# Mutating a nanobody against Anaerofustis HPr

Target, an HPr family phosphocarrier protein from Anaerofustis: MIYSTTVKNETGIHARPAKVLVQEASKFVSDIKIKANDISVNCKSIMSVLALGATKGTNVEIDISGEDEKDAYNAIKYLFENNLNEPK

Starting nanobody (VHH): DVQLVESGGGLVQPGGSLRLSCAYSGSFYDFLIMDWYRQAPGKERELVAGIASEELGFADSTNYADSVKGRFTISRDSAKNTVYLQMNSLKPEDTAVYYCNAWDQRGGKPYVYWGQGTQVTVSS

The predicted pose of the binder on its target:
Amino acid sequence: MIYSTTVKNETGIHARPAKVLVQEASKFVSDIKIKANDISVNCKSIMSVLALGATKGTNVEIDISGEDEKDAYNAIKYLFENNLNEPK
Amino acid sequence: DVQLVESGGGLVQPGGSLRLSCAYSGSFYDFLIMDWYRQAPGKERELVAGIASEELGFADSTNYADSVKGRFTISRDSAKNTVYLQMNSLKPEDTAVYYCNAWDQRGGKPYVYWGQGTQVTVSS
């Protein structure tokens, strides 16, 4: 399953929103990759997510594949819709 | 191996100030995210303030609960392996046990640590 969105966080996906994303992604057994700036990385790794350089306005694609992929998709979609737990 | 030790709590009058310290040992590296939580009697533990390292050696970022914005300041001194919470304009509602928390991920493995807490009492 693929979820596509745009980063709306003013400072991008920096350490705290990255932690939120990584912790949620890590709850699932599915493989979760996040792609931005022509780089695709493991969404369960904080250092990899930070290395994306996903600033405000960056397009991201999250590729979710596995046994619990639907639950993972819904959870990650919810997080991005709530700005990775940062105020808008 | 890792230990977090809070200090600086005590009894203070409303409008007063305290500075909490969280000293961390047993780690060769700073933690990516360090937070202060508090728990008042009969209440859930709540996030008060956090400090997070930015990638590529940029300055740390901070965040605050709405109830403490403008009154509390979190900071880190990496040379001393310590995170501080400066608490100004204290109110009786700030009375709680304050806990230091550290989070990091190394080699794909998460690490979470808690201190034992320090009591802050704001009373006339």
């Amino acid at each position: 399953m693929i979820y596509s969105t745009t980063v709306k966080n003013e400072t991008g996906i920096h350490a705290r929103p990255a932690k939120v994303l990584v912790q949620e992604a890590s709850k699932f057994v599915s493989d979760i990759k996040i792609k931005a700036n022509d780089i695709s990385v493991n969404c369960k790794s904080i250092m990899s997510v930070l290395a994306l350089g996903a600033t405000k306005g960056t397009n991201v694609e999250i590729d979710i594949s596995g046994e619990d992929e639907k639950d993972a998709y819904n959870a990650i979609k919810y997080l991005f819709e709530n700005n990775l737990n940062e105020p808008k | 191996d890792v230990q977090l030790v809070e200090s600086g709590g005590g009894l203070v009058q409303p409008g007063g100030s305290l500075r909490l310290s969280c000293a961390y040992s047993g780690s060769f590296y700073d933690f990516l995210i360090m937070d202060w939580y508090r728990q008042a009697p009969g209440k859930e533990r709540e996030l008060v303030a956090g400090i997070a390292s930015e990638e590529l050696g940029f300055a740390d970022s901070t965040n605050y609960a709405d109830s403490v914005k403008g009154r509390f300041t979190i900071s880190r001194d990496s040379a001393k392996n310590t995170v501080y919470l400066q608490m100004n304009s204290l109110k009786p509602e700030d009375t709680a046990v304050y806990y230091c928390n550290a989070w990091d991920q190394r080699g794909g493995k998460p690490y979470v640590y808690w201190g034992q807490g320090t009591q802050v009492t704001v009373s006339s």

The site on the target is mostly helical, with basic Arg16 and Lys19, polar Gln23, and nonpolar Ala15, Ile46, Met47 and Leu50. Numbering is sequential along each chain, without an antibody scheme. All structures and outcomes are inferred by computation, not measured. Each step mutates the template, the best binder so far.

## Step 1: p.Ala52Asp, p.Trp103Phe

Relative to the starting template, this pair is predicted to bind better. In CDR2, Ala52 only grazes target Ala15, whereas Asp52 forms a salt bridge with target Arg16. In CDR3, Phe103 keeps the tryptophan's contacts with target Lys19, Gln23 and Ile46. Elsewhere, binder Glu54 loses its hydrogen bond to target His14, and binder Pro110 meets target Ser26. The new charge pair is a plausible cause, though neither mutation is tested alone. Both enter the template.

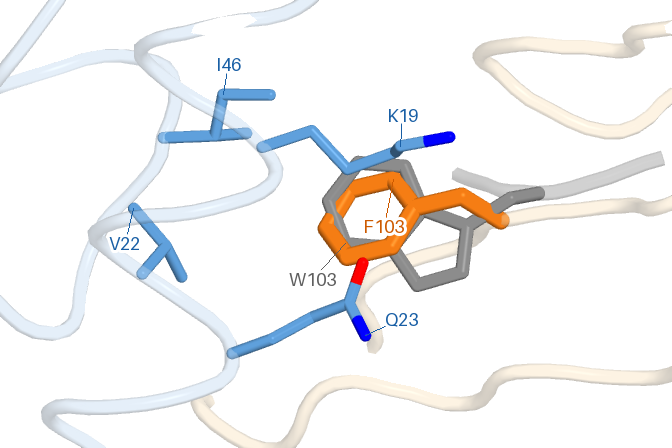
Position 103 with p.Trp103Phe, old side chain gray and new orange, beside target Lys19, Val22, Gln23 and Ile46 in blue. Each close-up shows one of several predicted models, with close polar atoms joined by dashes; the text counts only contacts that most of the models share.

## Step 2: p.Tyr29Ser, p.Ile33Met, p.Phe58Tyr, p.Val112Asp

The model says these mutations strengthen the interface. In CDR1, flexible Met33 keeps isoleucine's contacts with target Ala15 and Lys19 and adds Arg16 and Ile46. In CDR3, Asp112 hydrogen-bonds to target Gln23, which valine merely rests against. Binder Tyr58 brushes target Leu50, and position 29 stays out of contact. Positions 33 and 112 seem the likeliest contributors, and all four mutations carry forward.

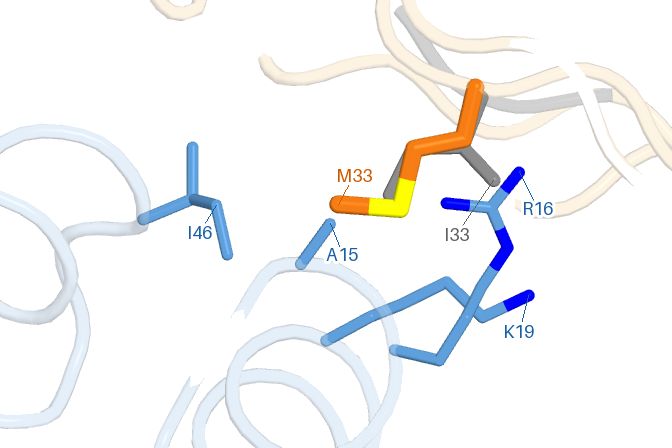
The p.Ile33Met site with target Ala15, Arg16, Lys19 and Ile46.

## Step 3: p.Leu32His, p.Gly108Pro

This variant is predicted to underperform the template by a wide margin. His32 in CDR1 loses leucine's faint contact with target Ile46, while Pro108 in CDR3 skims target Lys44 as glycine does. These small differences hardly explain the drop, although proline may restrict a loop shape that glycine allows. The template stays.

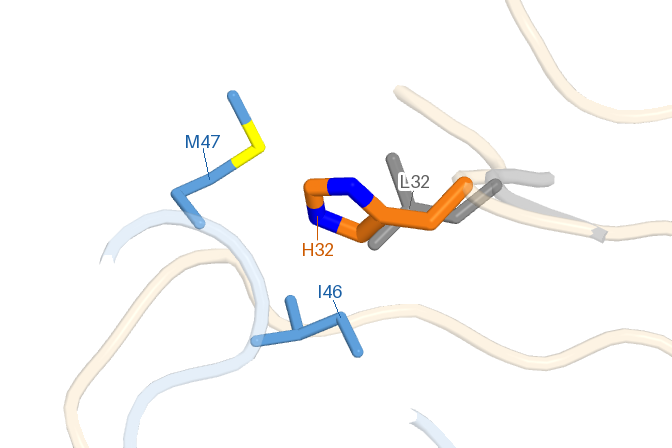
The p.Leu32His site with target Ile46 and Met47.

## Step 4: p.Glu55Arg

Under this CDR2 charge reversal, predicted binding is better. Both side chains make only marginal contact with target Met47. Elsewhere, binder Asp112 gains a salt bridge with target Lys19 and binder Leu47 settles against target Arg16, while binder Met33 leaves target Ile46. The benefit therefore appears indirect. Arg55 joins the template.

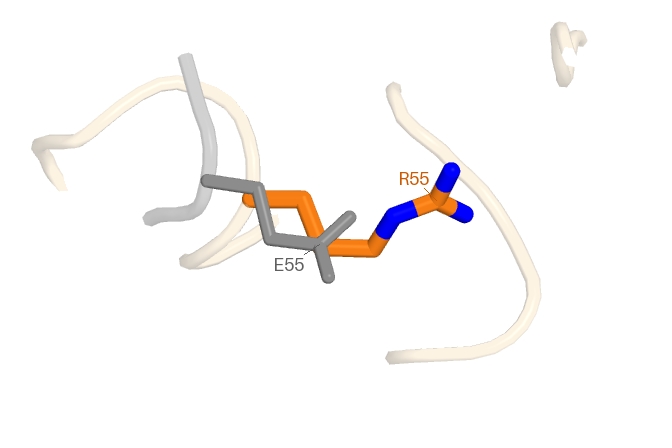
The p.Glu55Arg site, with no target residue close enough to draw.

## Step 5: p.Gly50Asp, p.Leu56Phe, p.Phe103Gln, p.Asp112Leu

Put simply, these mutations are expected to make the binder stick far less tightly. The model cannot place it reliably, so new contacts are unknown. In the template, Gly50 and Leu56 of CDR2 touch the target lightly, Phe103 covers target Lys19, Gln23 and Ile46, and Asp112 bonds to the first two of those. Losing both an aromatic ring and a charge could account for the result. The set is dropped.

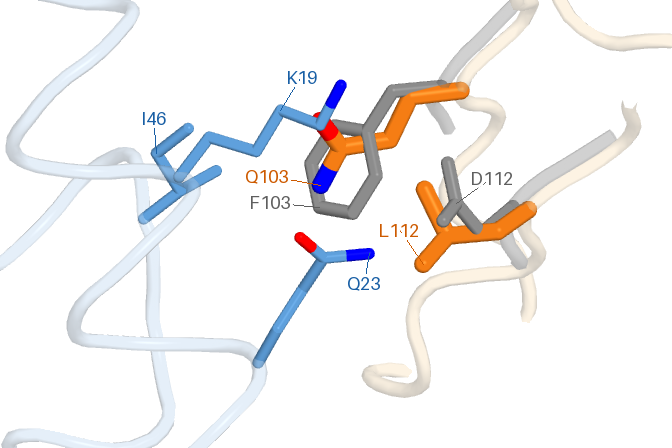
Mutations p.Phe103Gln and p.Asp112Leu, overlaid on the template's pose, with target Lys19, Gln23 and Ile46.

## Step 6: p.Asp52Gln, p.Leu56Val, p.Gln105Val, p.Asp112Ile

With these mutations, the modelled interaction is severely undermined, and no dependable arrangement emerges. They remove the acids that pair with target Arg16 and Lys19 and shorten binder Leu56. Valine also cannot reproduce the side-chain hydrogen bonding available to Gln105, the CDR3 residue that bonds to the backbone of target Lys44 and Ile46. The losses cannot be separated, and the template stands.

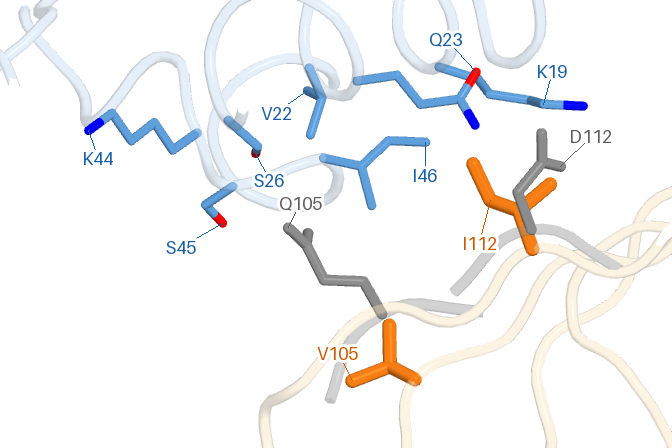
Mutations p.Gln105Val and p.Asp112Ile, overlaid on the template's pose, with target residues including Lys19, Gln23, Lys44 and Ile46.

## Step 7: p.Phe28Thr, p.Met33Ile, p.Glu54Pro, p.Gln105Asn

Relative to the template, this variant is predicted to bind about the same. Binder positions 28 and 54 have no steady target contact before or after. Ile33 keeps target Ala15 and Lys19 but loses Arg16. The shorter amide of Asn105 still bonds to the backbone of target Ile46, though not Lys44. This combination seems tolerated but is not adopted.

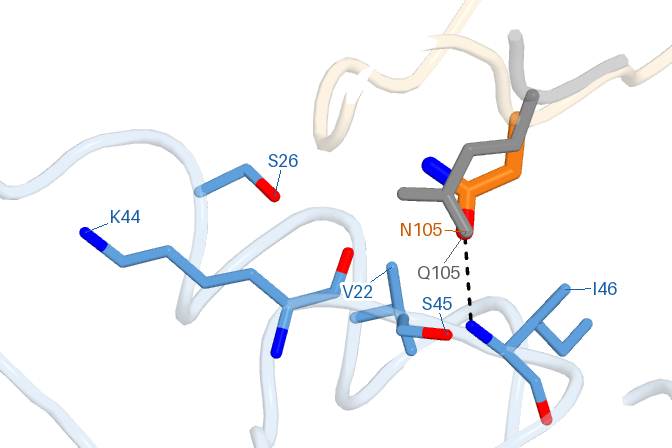
The p.Gln105Asn site with target Val22, Ser26, Lys44, Ser45 and Ile46.

## Step 8: p.Asp35Pro

The model says this CDR1 mutation greatly weakens the interface, leaving the binder's placement uncertain. Template Asp35 forms salt bridges with both target Arg16 and Lys19. Proline can form neither and may also distort the local backbone. Asp35 is kept.

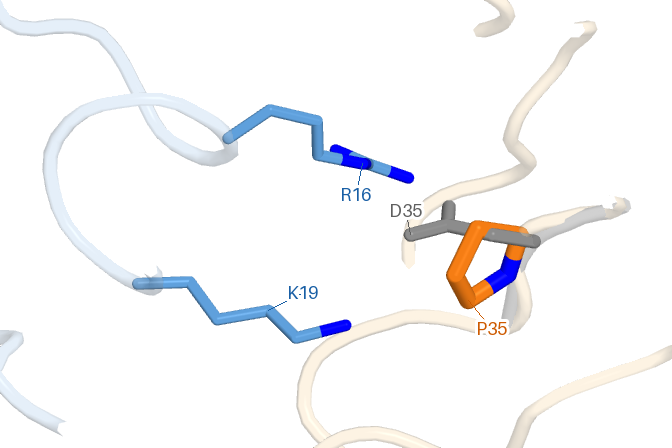
Mutation p.Asp35Pro, overlaid on the template's pose, with target Arg16 and Lys19.

## Step 9: p.Ile51Thr, p.Leu56Thr, p.Gly108Pro, p.Asp112Met

This variant falls far short of the template in predicted binding and has no trustworthy docked position. Met112 lacks the carboxylate that engages target Lys19 and Gln23. The threonines make CDR2 more polar, including at Ile51, whose backbone bonds to target Arg16, and Pro108 constrains CDR3. Any of these could contribute, and none is kept.

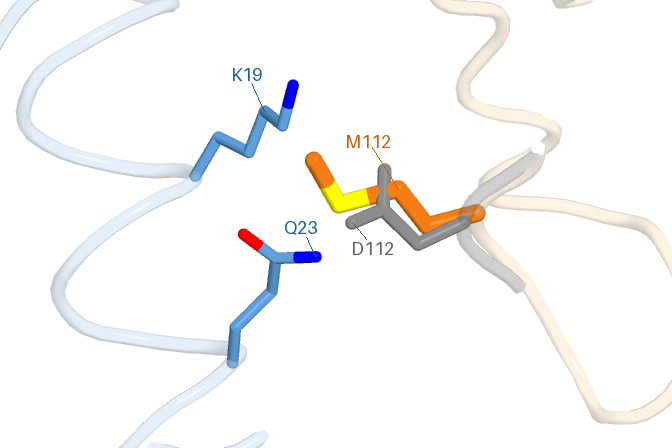
Mutation p.Asp112Met, overlaid on the template's pose, with target Lys19 and Gln23.

## Step 10: p.Phe31Ile, p.Gly107Arg

Under this pair, computed binding is much worse. Neither position 31 in CDR1 nor 107 in CDR3 holds a steady target contact, before or after. Binder Leu47 loses target Arg16, which seems too little to explain the drop. The template is unchanged.

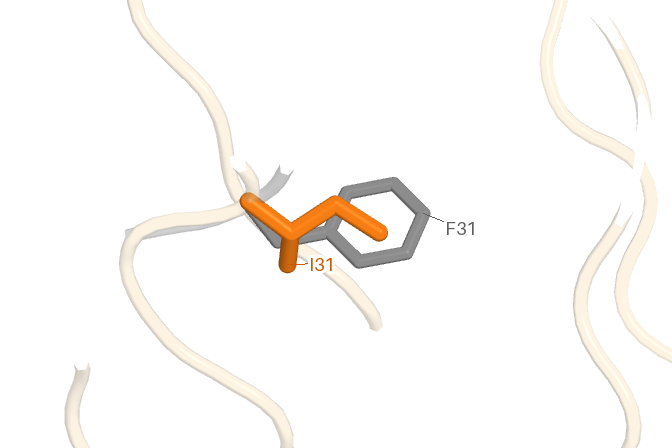
The p.Phe31Ile site, with no target residue near enough to show.

## Step 11: p.Phe31Ile

Alone, this mutation is expected to make the binder stick less tightly. Position 31 remains out of contact, but binder Asp35 loses its salt bridge with target Lys19, and binder Leu47 leaves target Arg16. The phenylalanine may support CDR1's shape, and it stays. The steeper fall in step 10 suggests that Arg107 adds its own cost there.

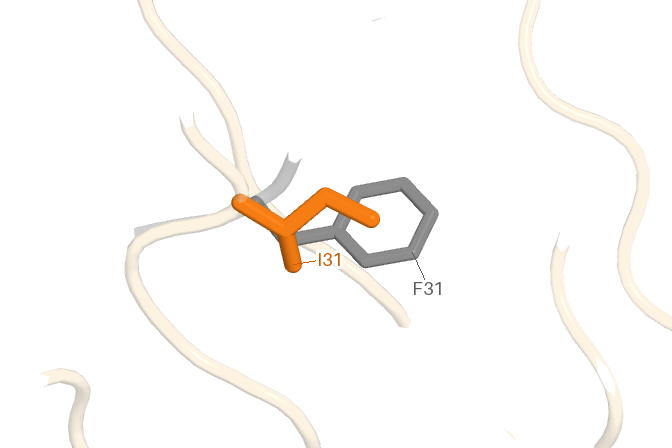
Position 31 carrying p.Phe31Ile, with no target residue in drawing range.

## Step 12: p.Asp35Gln

Due to this mutation, the predicted interaction is badly undermined. Neutral Gln35 offers a hydrogen bond to target Lys19 in place of aspartate's salt bridges. Target Arg16 also loses its bridge with binder Asp52 and its contact with binder Met33. Asp35 appears to organize the neighboring interactions, and it is retained.

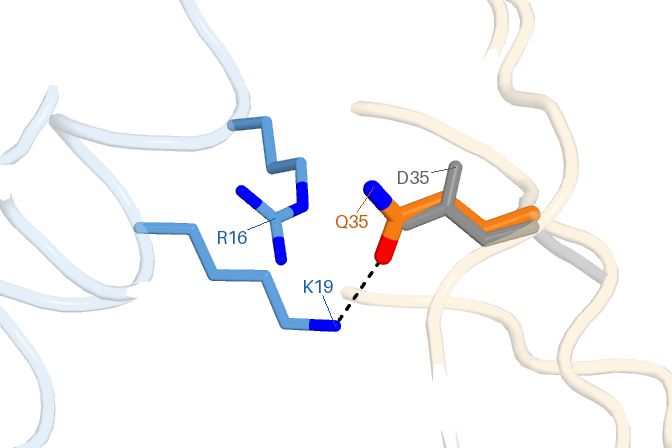
The p.Asp35Gln site with target Arg16 and Lys19.

## Step 13: p.Leu56Phe

Relative to the template, this CDR2 variant is predicted to bind worse. The ring presses against target Ala15, Met47 and Leu50, which leucine only brushes. However, binder Asp35 loses target Lys19, and binder Leu47 loses target Arg16. The extra bulk may shift the binder, trading charge pairing for nonpolar contact. Leu56 remains.

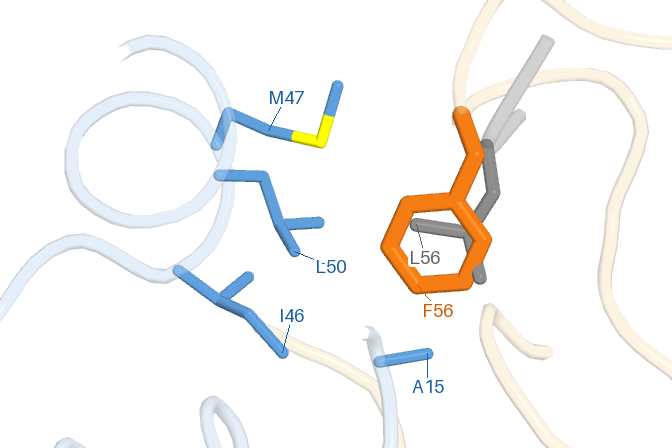
The p.Leu56Phe site with target Ala15, Ile46, Met47 and Leu50.

## Step 14: p.Leu32Ile, p.Asn101Ile, p.Phe103Gly, p.Gly108Ser

The model says this set weakens the interface sharply, and it finds no convincing complex. Ile101 cannot make the template asparagine's hydrogen bond to target Lys19, and Gly103 removes the ring spanning target Lys19, Gln23 and Ile46. These look costlier than the changes at lightly contacting binder positions 32 and 108. All four are discarded.

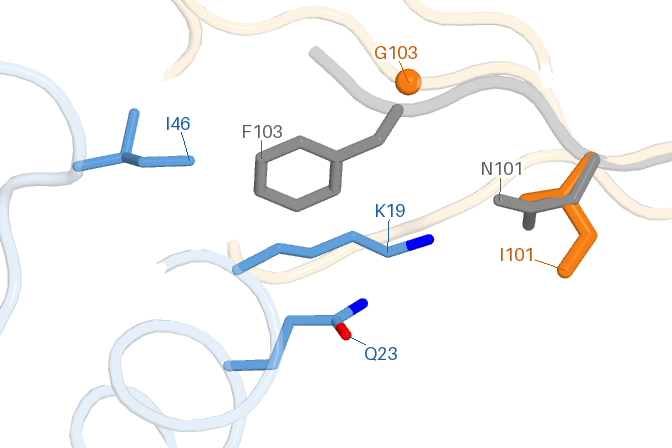
Mutations p.Phe103Gly and p.Asn101Ile, overlaid on the template's pose, with target Lys19, Gln23 and Ile46.

## Step 15: p.Asp35Glu

The binder carrying this mutation greatly underperforms the template in predicted binding. Glu35 keeps the salt bridges to target Arg16 and Lys19, while framework contact with that arginine passes from binder Leu47 to Asn63. The contacts do not explain the loss, but the extra methylene may fit poorly. Charge alone seems insufficient, and aspartate stays.

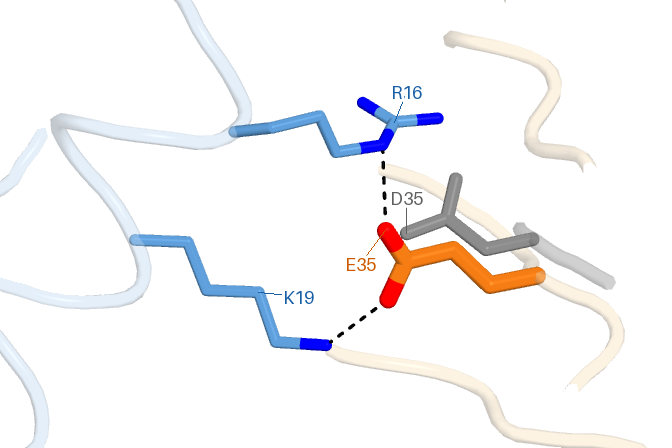
The p.Asp35Glu site with target Arg16 and Lys19.

## Step 16: p.Asp35Trp, p.Arg55Thr

Under this pair, modelled binding is far worse, with no reliable orientation. Tryptophan puts a large neutral ring where a small acid bridges target Arg16 and Lys19, and threonine replaces the arginine gained in step 4. The other substitutions at binder position 35 make tryptophan the main suspect. Neither mutation is kept.

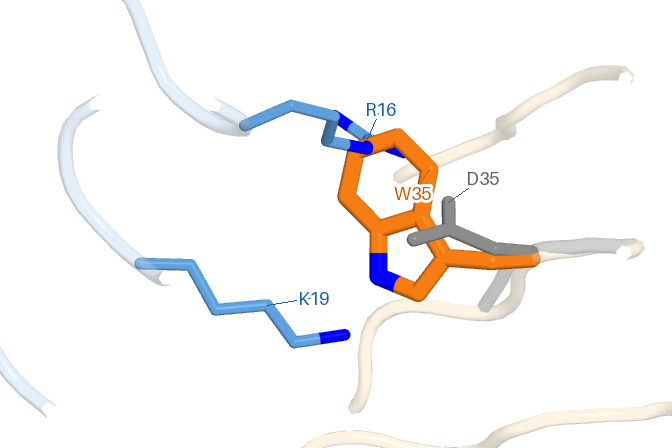
Mutation p.Asp35Trp, overlaid on the template's pose, with target Arg16 and Lys19.

## Step 17: p.Ile51Ala, p.Phe103Leu, p.Gly108Ser, p.Asp112Ser

These mutations are expected to loosen the binder's hold greatly, and its position becomes uncertain. Leu103 is nonpolar but lacks the flat ring that meets target Lys19, Gln23 and Ile46. Ser112 cannot form a salt bridge with target Lys19. Ala51 and Ser108 could also alter their loops, so no single cause is established. The template stays.

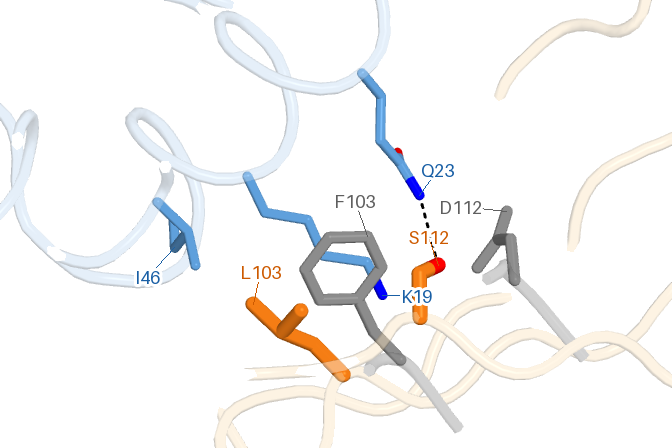
Mutations p.Phe103Leu and p.Asp112Ser with target Lys19, Gln23 and Ile46.

## Step 18: p.Ile51Leu, p.Gln105Lys

Due to this pair, the computed interaction is strongly undermined. Leu51 only grazes target Arg16, losing the backbone hydrogen bond. Lys105 lies against target Met47, giving up glutamine's bonds to the backbone of target Lys44 and Ile46. Binder Leu32 gains contact with target Ile46 and Leu50, apparently without compensating for these polar losses. Both mutations are dropped.

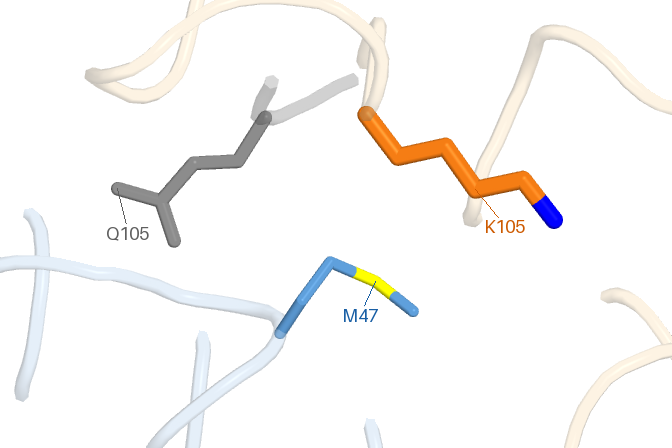
Mutation p.Gln105Lys with target Met47, the template overlaid on the variant's pose.

## The resulting design and the target's preferences

The best design comes from step 4 and combines p.Tyr29Ser, p.Ile33Met, p.Ala52Asp, p.Glu55Arg, p.Phe58Tyr, p.Trp103Phe and p.Val112Asp. It is predicted to bind far better than the start, with moderate confidence in the modelled interface.

Final sequence: DVQLVESGGGLVQPGGSLRLSCAYSGSFSDFLMMDWYRQAPGKERELVAGIDSERLGYADSTNYADSVKGRFTISRDSAKNTVYLQMNSLKPEDTAVYYCNAFDQRGGKPYDYWGQGTQVTVSS

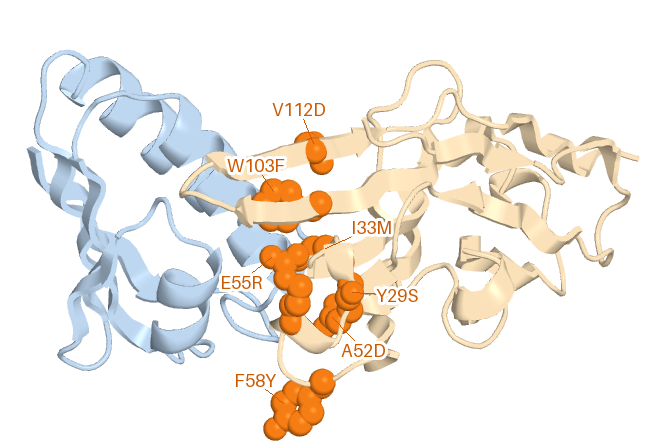
The whole final complex, target pale blue and binder pale orange, with side chains that differ from the start as orange spheres.

The predictions favor acids around target Arg16 and Lys19. Binder Asp35 bridges both and has the clearest support, since proline, glutamine and even glutamate each cost heavily. Binder Asp52 pairs with Arg16, and Asp112 with Lys19 and Gln23, though these two are tested only in combinations. Hydrogen bonds from binder Tyr37 and Asn101 to Lys19, and from the Ile51 backbone to Arg16, complete the network.

Around it, the predictions favor an aromatic ring at binder position 103, a nonpolar methionine or isoleucine at 33, and an amide at 105 to meet the target backbone near Ile46. Binder Arg55 and Phe31 appear to help indirectly. The changes to avoid are replacing Asp35, stripping the other acids or the ring at 103, and enlarging Leu56 to phenylalanine, which gains nonpolar contact but loses a salt bridge. Replacing Gly107 or Gly108 also warrants caution, as every combination doing so fares much worse in the predictions.